The only histidine in the binding site sat on a helix, beside a patch of aliphatic side chains and a stretch rich in acidic residues. The target was a DUF2288 domain-containing protein from an unclassified cyanobacterium, and the binder was an antibody Fv, numbered sequentially along each chain. All structures and binding outcomes were predicted by computation, and none was measured.

Target sequence: MSDLKTQLQEQIAEIDWKDLIPHAQRDVIIVVHDNLDLIEVANAIALNDTKTIENLISEQLIQKPNTEQLSQWNSQPTTQFQTVIVQPFVLIKNCQ

Starting Fv: VH: QVQLVQSGAEVKKPGSSVKVSCKASGGAFTRATFSWVRQAPGQGLEWMGGILPFSGTINYAQKFQGRVTITADESTSTAYMELSSLRSEDTAVYYCARTNIRHSRNRFLAIWGQGTMVTVSS VL: DIQMTQSPSTLSASVGDRVTITCRASQSISYYLAWYQQKPGKAPKLLIYKASNLQSGVPSRFSGSGSGTEFTLTISSLQPDDFATYYCQQGYSYILTFGGGTKVEIK

In silico complex, binder last:
């Protein structure tokens, strides 16, 4: 079995906000809470695990960028994020 | 393993254009920045420009602005560099190079193609 | 563009010598500096990234240090395989620039 998590891990990249702006304009950015494992969230989305996704949304552990975040990141476009793609979404998590 | 394989050597006349290809195998093509670096005989390394296919962002060194065009084709995992209005001073080896996708945002060229010799002579 | 000044342009050394090459940036580039090794007829090879991190497969006799505007590459005990040209490169800007190179020659 090709391990989906292994495939997702192979595409993790550190990307500047500047290069995420086109995807934010298409409303496909999902912000993942710092306490969560980016690959576990991406795997749940890729497998359409709706129960897990609904719980994460209800607990605000995944969400669209809010106005304050967008304003802050647009003012500092070199801010970096860990990213993974689950078409059509781009999941982002703060780099520390 | 990620590898970059470039198109073969070219002999060009002054005033013409050259387009060099750089085929990437392995890895996530759209996630890395692809740079073009040239080296004239006996000279140092000169960065020409680069592209991040993920965003479509392209940056050119000021010296080459207006003469160089860098593109990427995601369907073939191939980056291209085209240099127009060739002069004898453009005789050089042209390298493509890319970043590791797990490094920080700053542009360290971890993987290099074999180089393409472009000779400009009448 | 950020200018990178590398010195010396050429140095002669013997096997076993400690070799130090310096690189100065025209403005602060924090830690965003790489070192490359190039042998005649070959593509450059990344040695050091982010000023001091050794790239996988690079011998431990290579080390890098510095931040801001001043950086050094050190080879603790020069080996025959180390006679080559070395380049620094800043990655702070989206517009990358290389130093002029340092050719390390056998004495």

Each design was compared with the parent sequence, the best one found up to that point.

## Design 1

Heavy-chain F54→P/S104→T altered CDR-H2 and CDR-H3. F54 had lain against target I15, L20, H23, I85 and V90, while S104 only grazed target E14 and Q80. Following these changes, the target was predicted to be bound far worse than by the parent sequence, which was kept. No reliable pose emerged. Proline removes the aromatic ring and constrains the backbone, a plausible cause, although S104→T was not tested alone.

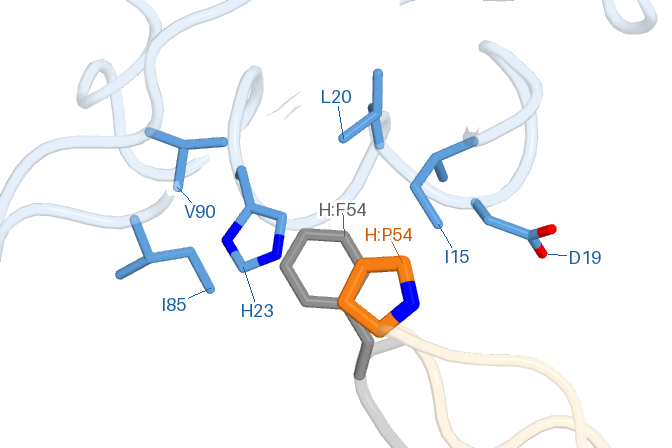
Heavy-chain F54→P among target I15, L20, H23, I85 and V90, with the old side chain gray, the new one orange and target residues blue. These views use one predicted model apiece and draw its polar contacts as dashes; a bond that most other predictions lack is treated as absent in the text.

## Design 2

In heavy-chain L52→D/R105→Y, the leucine had rested on target D19, and the arginine had contacted target T78 and Q80. With both changes in place, predicted binding was about the same as for the parent sequence, and neither was adopted. The pose shifted, leaving heavy-chain D52 without a stable contact and Y105 against target D19. Gains and losses across the rearranged interface may have cancelled.

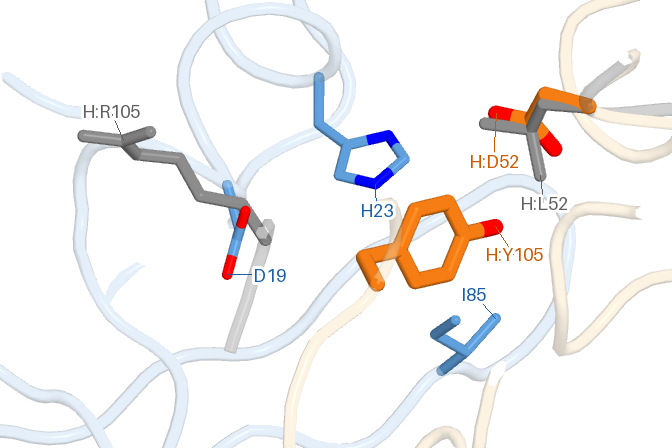
Heavy-chain L52→D/R105→Y near target D19, H23 and I85, with the old binder superposed on the new pose.

## Design 3

Heavy-chain R31→M/L52→F replaced a CDR-H1 arginine that hydrogen-bonded to target Q11 and T83 and touched A13 and I85, along with the leucine on target D19. Carrying these changes, the Fv was predicted to be a stronger binder, and it became the parent sequence. Heavy-chain M31 lay on target T83 and I85, and F52 reached I15 as well as D19. CDR-H3 also rearranged its hydrogen bonds along target E14 and D16. Nonpolar side chains probably suited this largely nonpolar surface, but neither change could be credited alone.

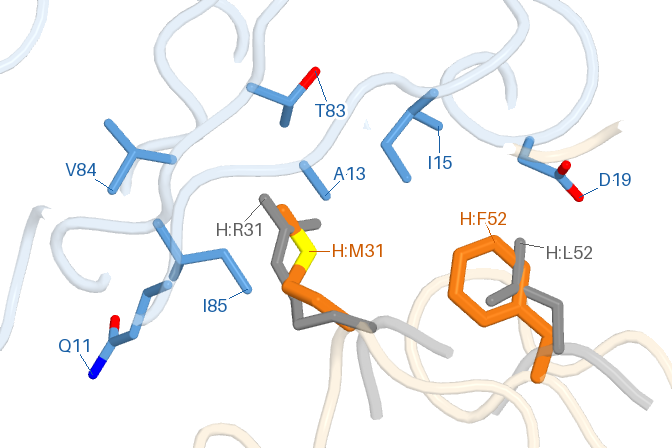
Heavy-chain R31→M/L52→F beside target Q11, A13, I15, D19, T83 and I85.

## Design 4

Heavy-chain F54→L/S104→H replaced the phenylalanine on the aliphatic patch and a serine now hydrogen-bonded to target D16. The variant was predicted to underperform the parent sequence by a wide margin and was discarded. It could not be placed on the target with confidence. Leucine may have covered too little of the patch, or histidine may have crowded target D16.

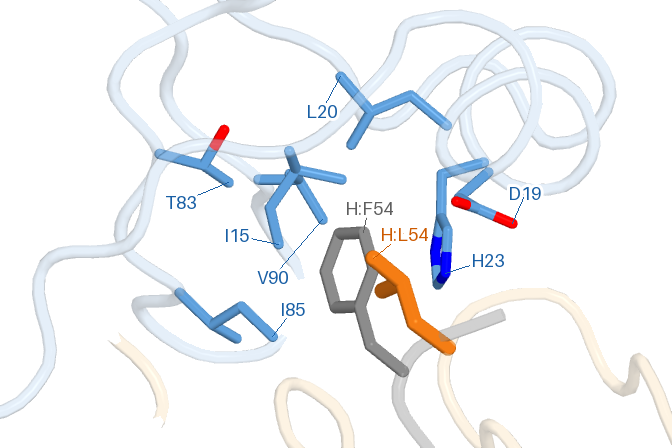
Heavy-chain F54→L among target I15, L20, H23, I85 and V90.

## Design 5

Before heavy-chain F52→I/T57→Y, F52 had contacted target I15 and D19, and T57 had only brushed D19. Once these changes were made, the modelled interaction was undermined, so the parent sequence stood. Heavy-chain Y57 reached target K18 and P22, but I52 scarcely met D19, and heavy-chain S55 lost its hydrogen bond to that residue. The added tyrosine contacts apparently did not offset the looser fit around target D19.

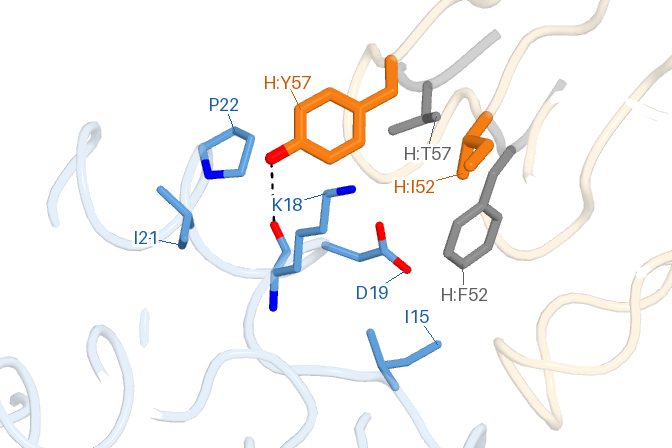
Heavy-chain F52→I/T57→Y near target I15, K18, D19 and P22.

## Design 6

Heavy-chain S55→M/R105→Q replaced a serine hydrogen-bonded to target D19 and an arginine that formed a salt bridge with target D16 and bonded to the T78 backbone. Benchmarked against the parent sequence, the variant ranked far lower for predicted binding and was dropped. No dependable pose was obtained. Methionine cannot donate the serine's hydrogen bond and glutamine carries no charge, so either change could have loosened the hold on these aspartates.

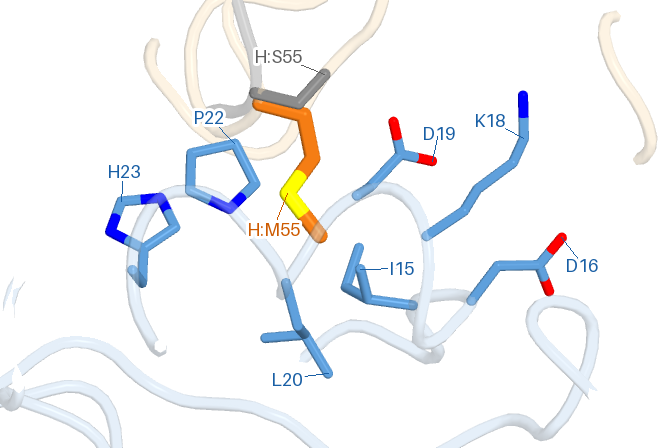
Heavy-chain S55→M near target D16, D19, P22 and H23, with the variant superposed on the earlier design's pose.

## Design 7

In heavy-chain M31→W/R102→F, the methionine had covered target T83 and I85, while the arginine had touched target A13 and bonded to the backbone of E10 and E14. Following these changes, the target was expected to be bound far more weakly, and the parent sequence was retained. The complex had no trustworthy pose. Tryptophan may have been too bulky, and a phenylalanine side chain cannot donate a hydrogen bond to the target backbone.

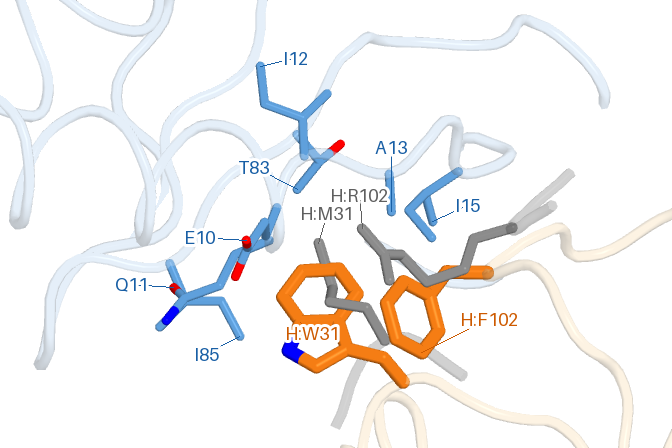
Heavy-chain M31→W/R102→F near target E10, A13, T83 and I85.

## Design 8

Heavy-chain R102→K/light-chain Y94→D changed the same arginine and a CDR-L3 tyrosine that lay against target K18 and hydrogen-bonded to it. With this pair in place, predicted binding was stronger than for the parent sequence, and both changes were carried forward. Heavy-chain K102 bonded to the backbone of target Q9 and I12, and light-chain D94 formed a salt bridge with target K18. That charge pairing may have helped, although heavy-chain R107 now sat near the like-charged K18 and the two changes were not separated here.

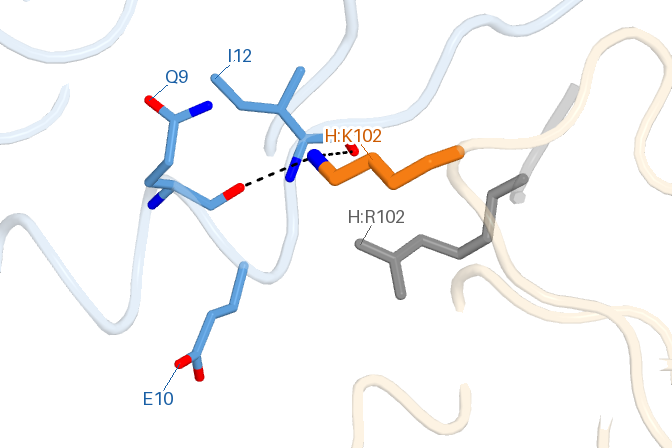
Heavy-chain R102→K beside target Q9, E10 and I12, with the old binder superposed on the new pose.

## Design 9

Heavy-chain F54→L/S55→N altered adjacent CDR-H2 residues, one spanning the aliphatic patch and the other hydrogen-bonded to target D19. Carrying them, the Fv was predicted to be a far weaker binder than the parent sequence and was set aside. Heavy-chain L54 kept target I15 and H23 but no longer reached L20, T83, I85 or V90, while N55 bonded to the D19 backbone. Reduced coverage of the patch was a likely contributor.

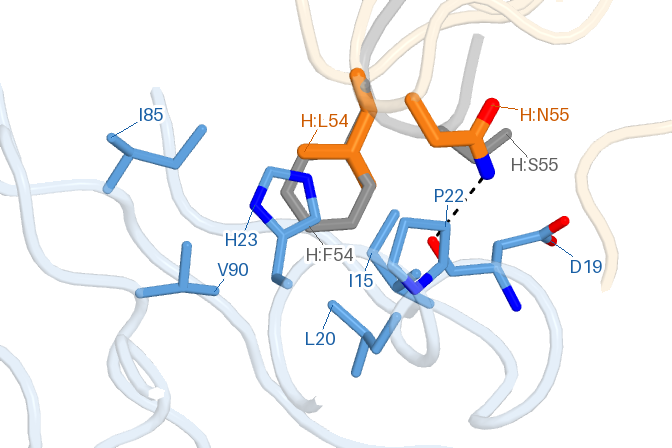
Heavy-chain F54→L/S55→N among target I15, D19, L20, H23, I85 and V90.

## Design 10

Heavy-chain I101→G removed a CDR-H3 side chain that had leaned on target Q11 and A13. The variant was predicted to outperform the parent sequence and replaced it. G101 only skimmed target A13, but heavy-chain K102 gained a backbone-to-backbone hydrogen bond with target E14, and H103 also engaged E14. Less bulk or greater flexibility probably let the loop settle against the target strand.

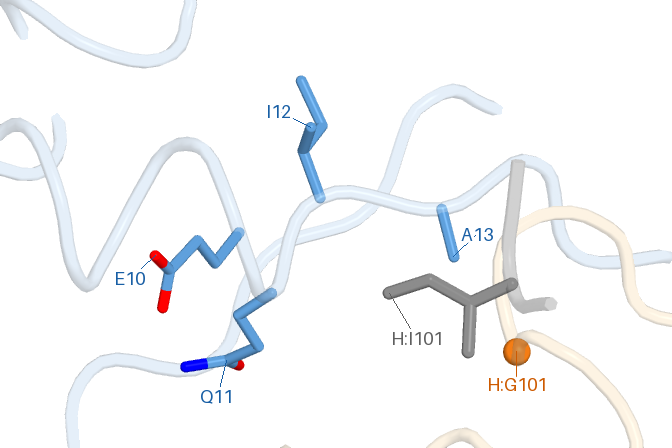
Heavy-chain I101→G beside target E10, Q11, I12 and A13.

## Design 11

Heavy-chain T33→I/H103→S changed a CDR-H1 threonine with no persistent target contact and the histidine hydrogen-bonded to target E14. Once both were made, the computed interaction was strengthened, and this design became the parent sequence. Heavy-chain I33 stayed clear of the target, S103 made only glancing contact with target A13, E14 and Q80, and light-chain D94 lost its salt bridge to target K18. These contacts did not explain the gain.

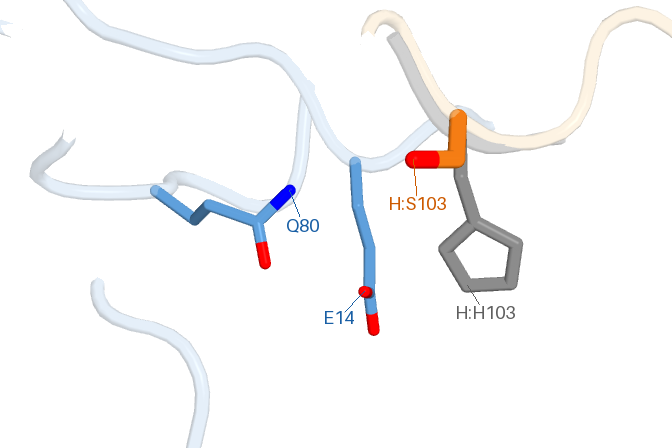
Heavy-chain H103→S near target E14 and Q80.

## Design 12

Heavy-chain K102→R restored the original residue where lysine had bonded to the backbone of target E10 and E14. Benchmarked against the parent sequence, it ranked about equally for predicted binding, and lysine was kept. Arginine preserved those bonds and also reached the target Q9 backbone. Either long, basic side chain therefore seemed adequate.

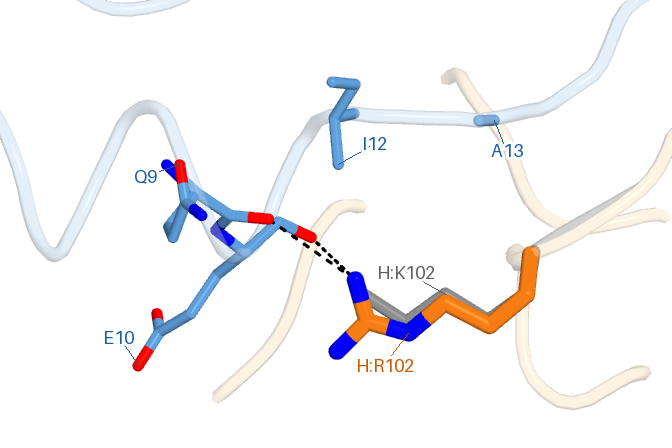
Heavy-chain K102→R beside target Q9, E10, I12 and A13.

## Design 13

Heavy-chain M31→H/S55→H replaced the methionine on target A13, T83 and I85 and the serine bonded to target D19. Following these changes, the target was predicted to be bound far worse than by the parent sequence, which remained in place. Heavy-chain H31 lost target T83 but bonded to the Q11 backbone, while H55 still bonded to D19 and also touched P22. The contacts alone did not account for so large a drop, though rigid, polar rings may have fitted poorly.

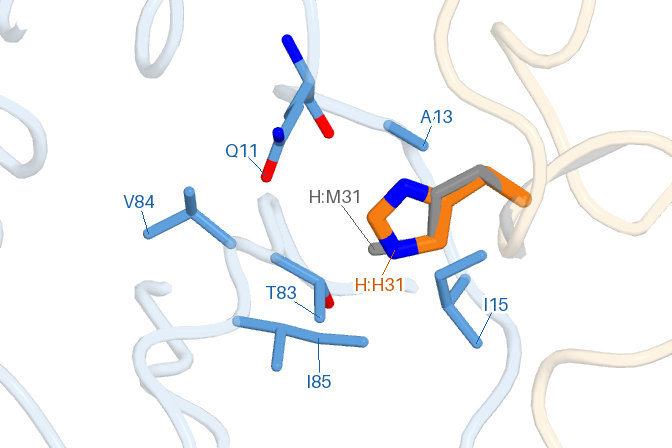
Heavy-chain M31→H near target Q11, A13, T83 and I85.

## Design 14

Heavy-chain F54→E put a carboxylate in place of the ring that had touched target I15, D19, L20, H23, T83, I85 and V90. With this change, predicted binding was far weaker than for the parent sequence, and it was rejected. E54 hydrogen-bonded to target H23 but lost the aliphatic patch. As a single change, it gave the clearest evidence that nonpolar coverage mattered here.

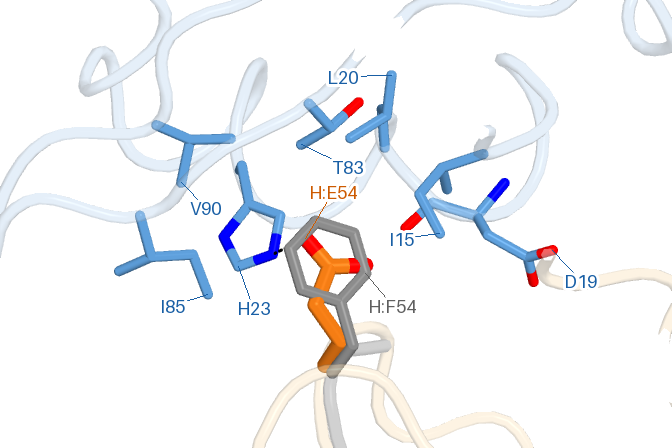
Heavy-chain F54→E among target I15, L20, H23, I85 and V90.

## Design 15

In heavy-chain S55→Y/R107→Y, the serine had bonded to target D19, and the arginine had sat close to the positive charge of target K18. Carrying both tyrosines, the Fv was predicted to be a far weaker binder, and the parent sequence was unchanged. No convincing pose was found. Any relief of charge repulsion was perhaps outweighed by crowding at heavy-chain position 55.

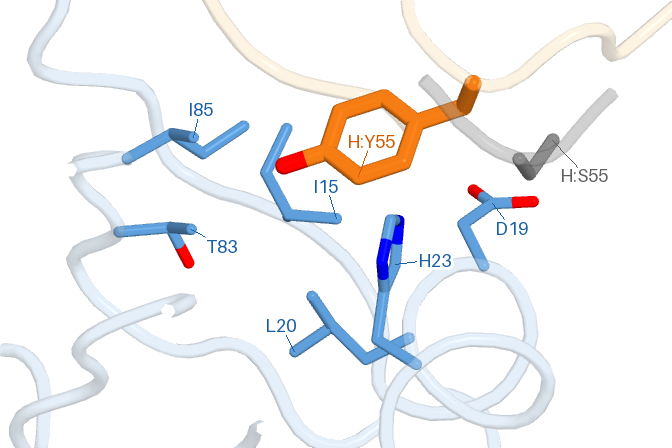
Heavy-chain S55→Y near target I15, D19, L20 and H23.

## Final sequence and site preferences

Design 11 was the best overall, with a confidently modelled interface and far better predicted binding than the starting Fv. It carried heavy-chain R31→M/T33→I/L52→F/I101→G/R102→K/H103→S and light-chain Y94→D.

Final Fv: VH: QVQLVQSGAEVKKPGSSVKVSCKASGGAFTMAIFSWVRQAPGQGLEWMGGIFPFSGTINYAQKFQGRVTITADESTSTAYMELSSLRSEDTAVYYCARTNGKSSRNRFLAIWGQGTMVTVSS VL: DIQMTQSPSTLSASVGDRVTITCRASQSISYYLAWYQQKPGKAPKLLIYKASNLQSGVPSRFSGSGSGTEFTLTISSLQPDDFATYYCQQGYSDILTFGGGTKVEIK

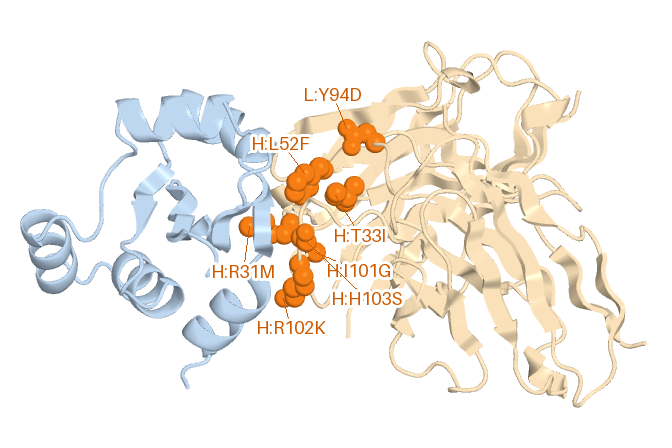
The whole final complex, with the target pale blue, the binder pale orange and side chains that differ from the start as orange spheres.

The predictions favored, above all, heavy-chain F54 spread over target I15, L20, H23, I85 and V90. Next to it they favored a small hydrogen-bond donor, heavy-chain S55, for target D19. Every design with a larger residue at 55 fared far worse, though each carried a second change. Heavy-chain M31 on target A13, T83 and I85 and F52 on target D19 were favored as a pair.

In heavy-chain CDR-H3, the models preferred glycine at 101 and accepted lysine or arginine at 102, with the loop's backbone paired to target E14. Heavy-chain S104 and R105 held target D16, although R105 could be replaced in a shifted pose. The light-chain salt bridge to target K18 appeared dispensable. The predictions argued against proline, leucine or glutamate at heavy-chain 54 and, less directly, against bulk at 55 and rings at 31.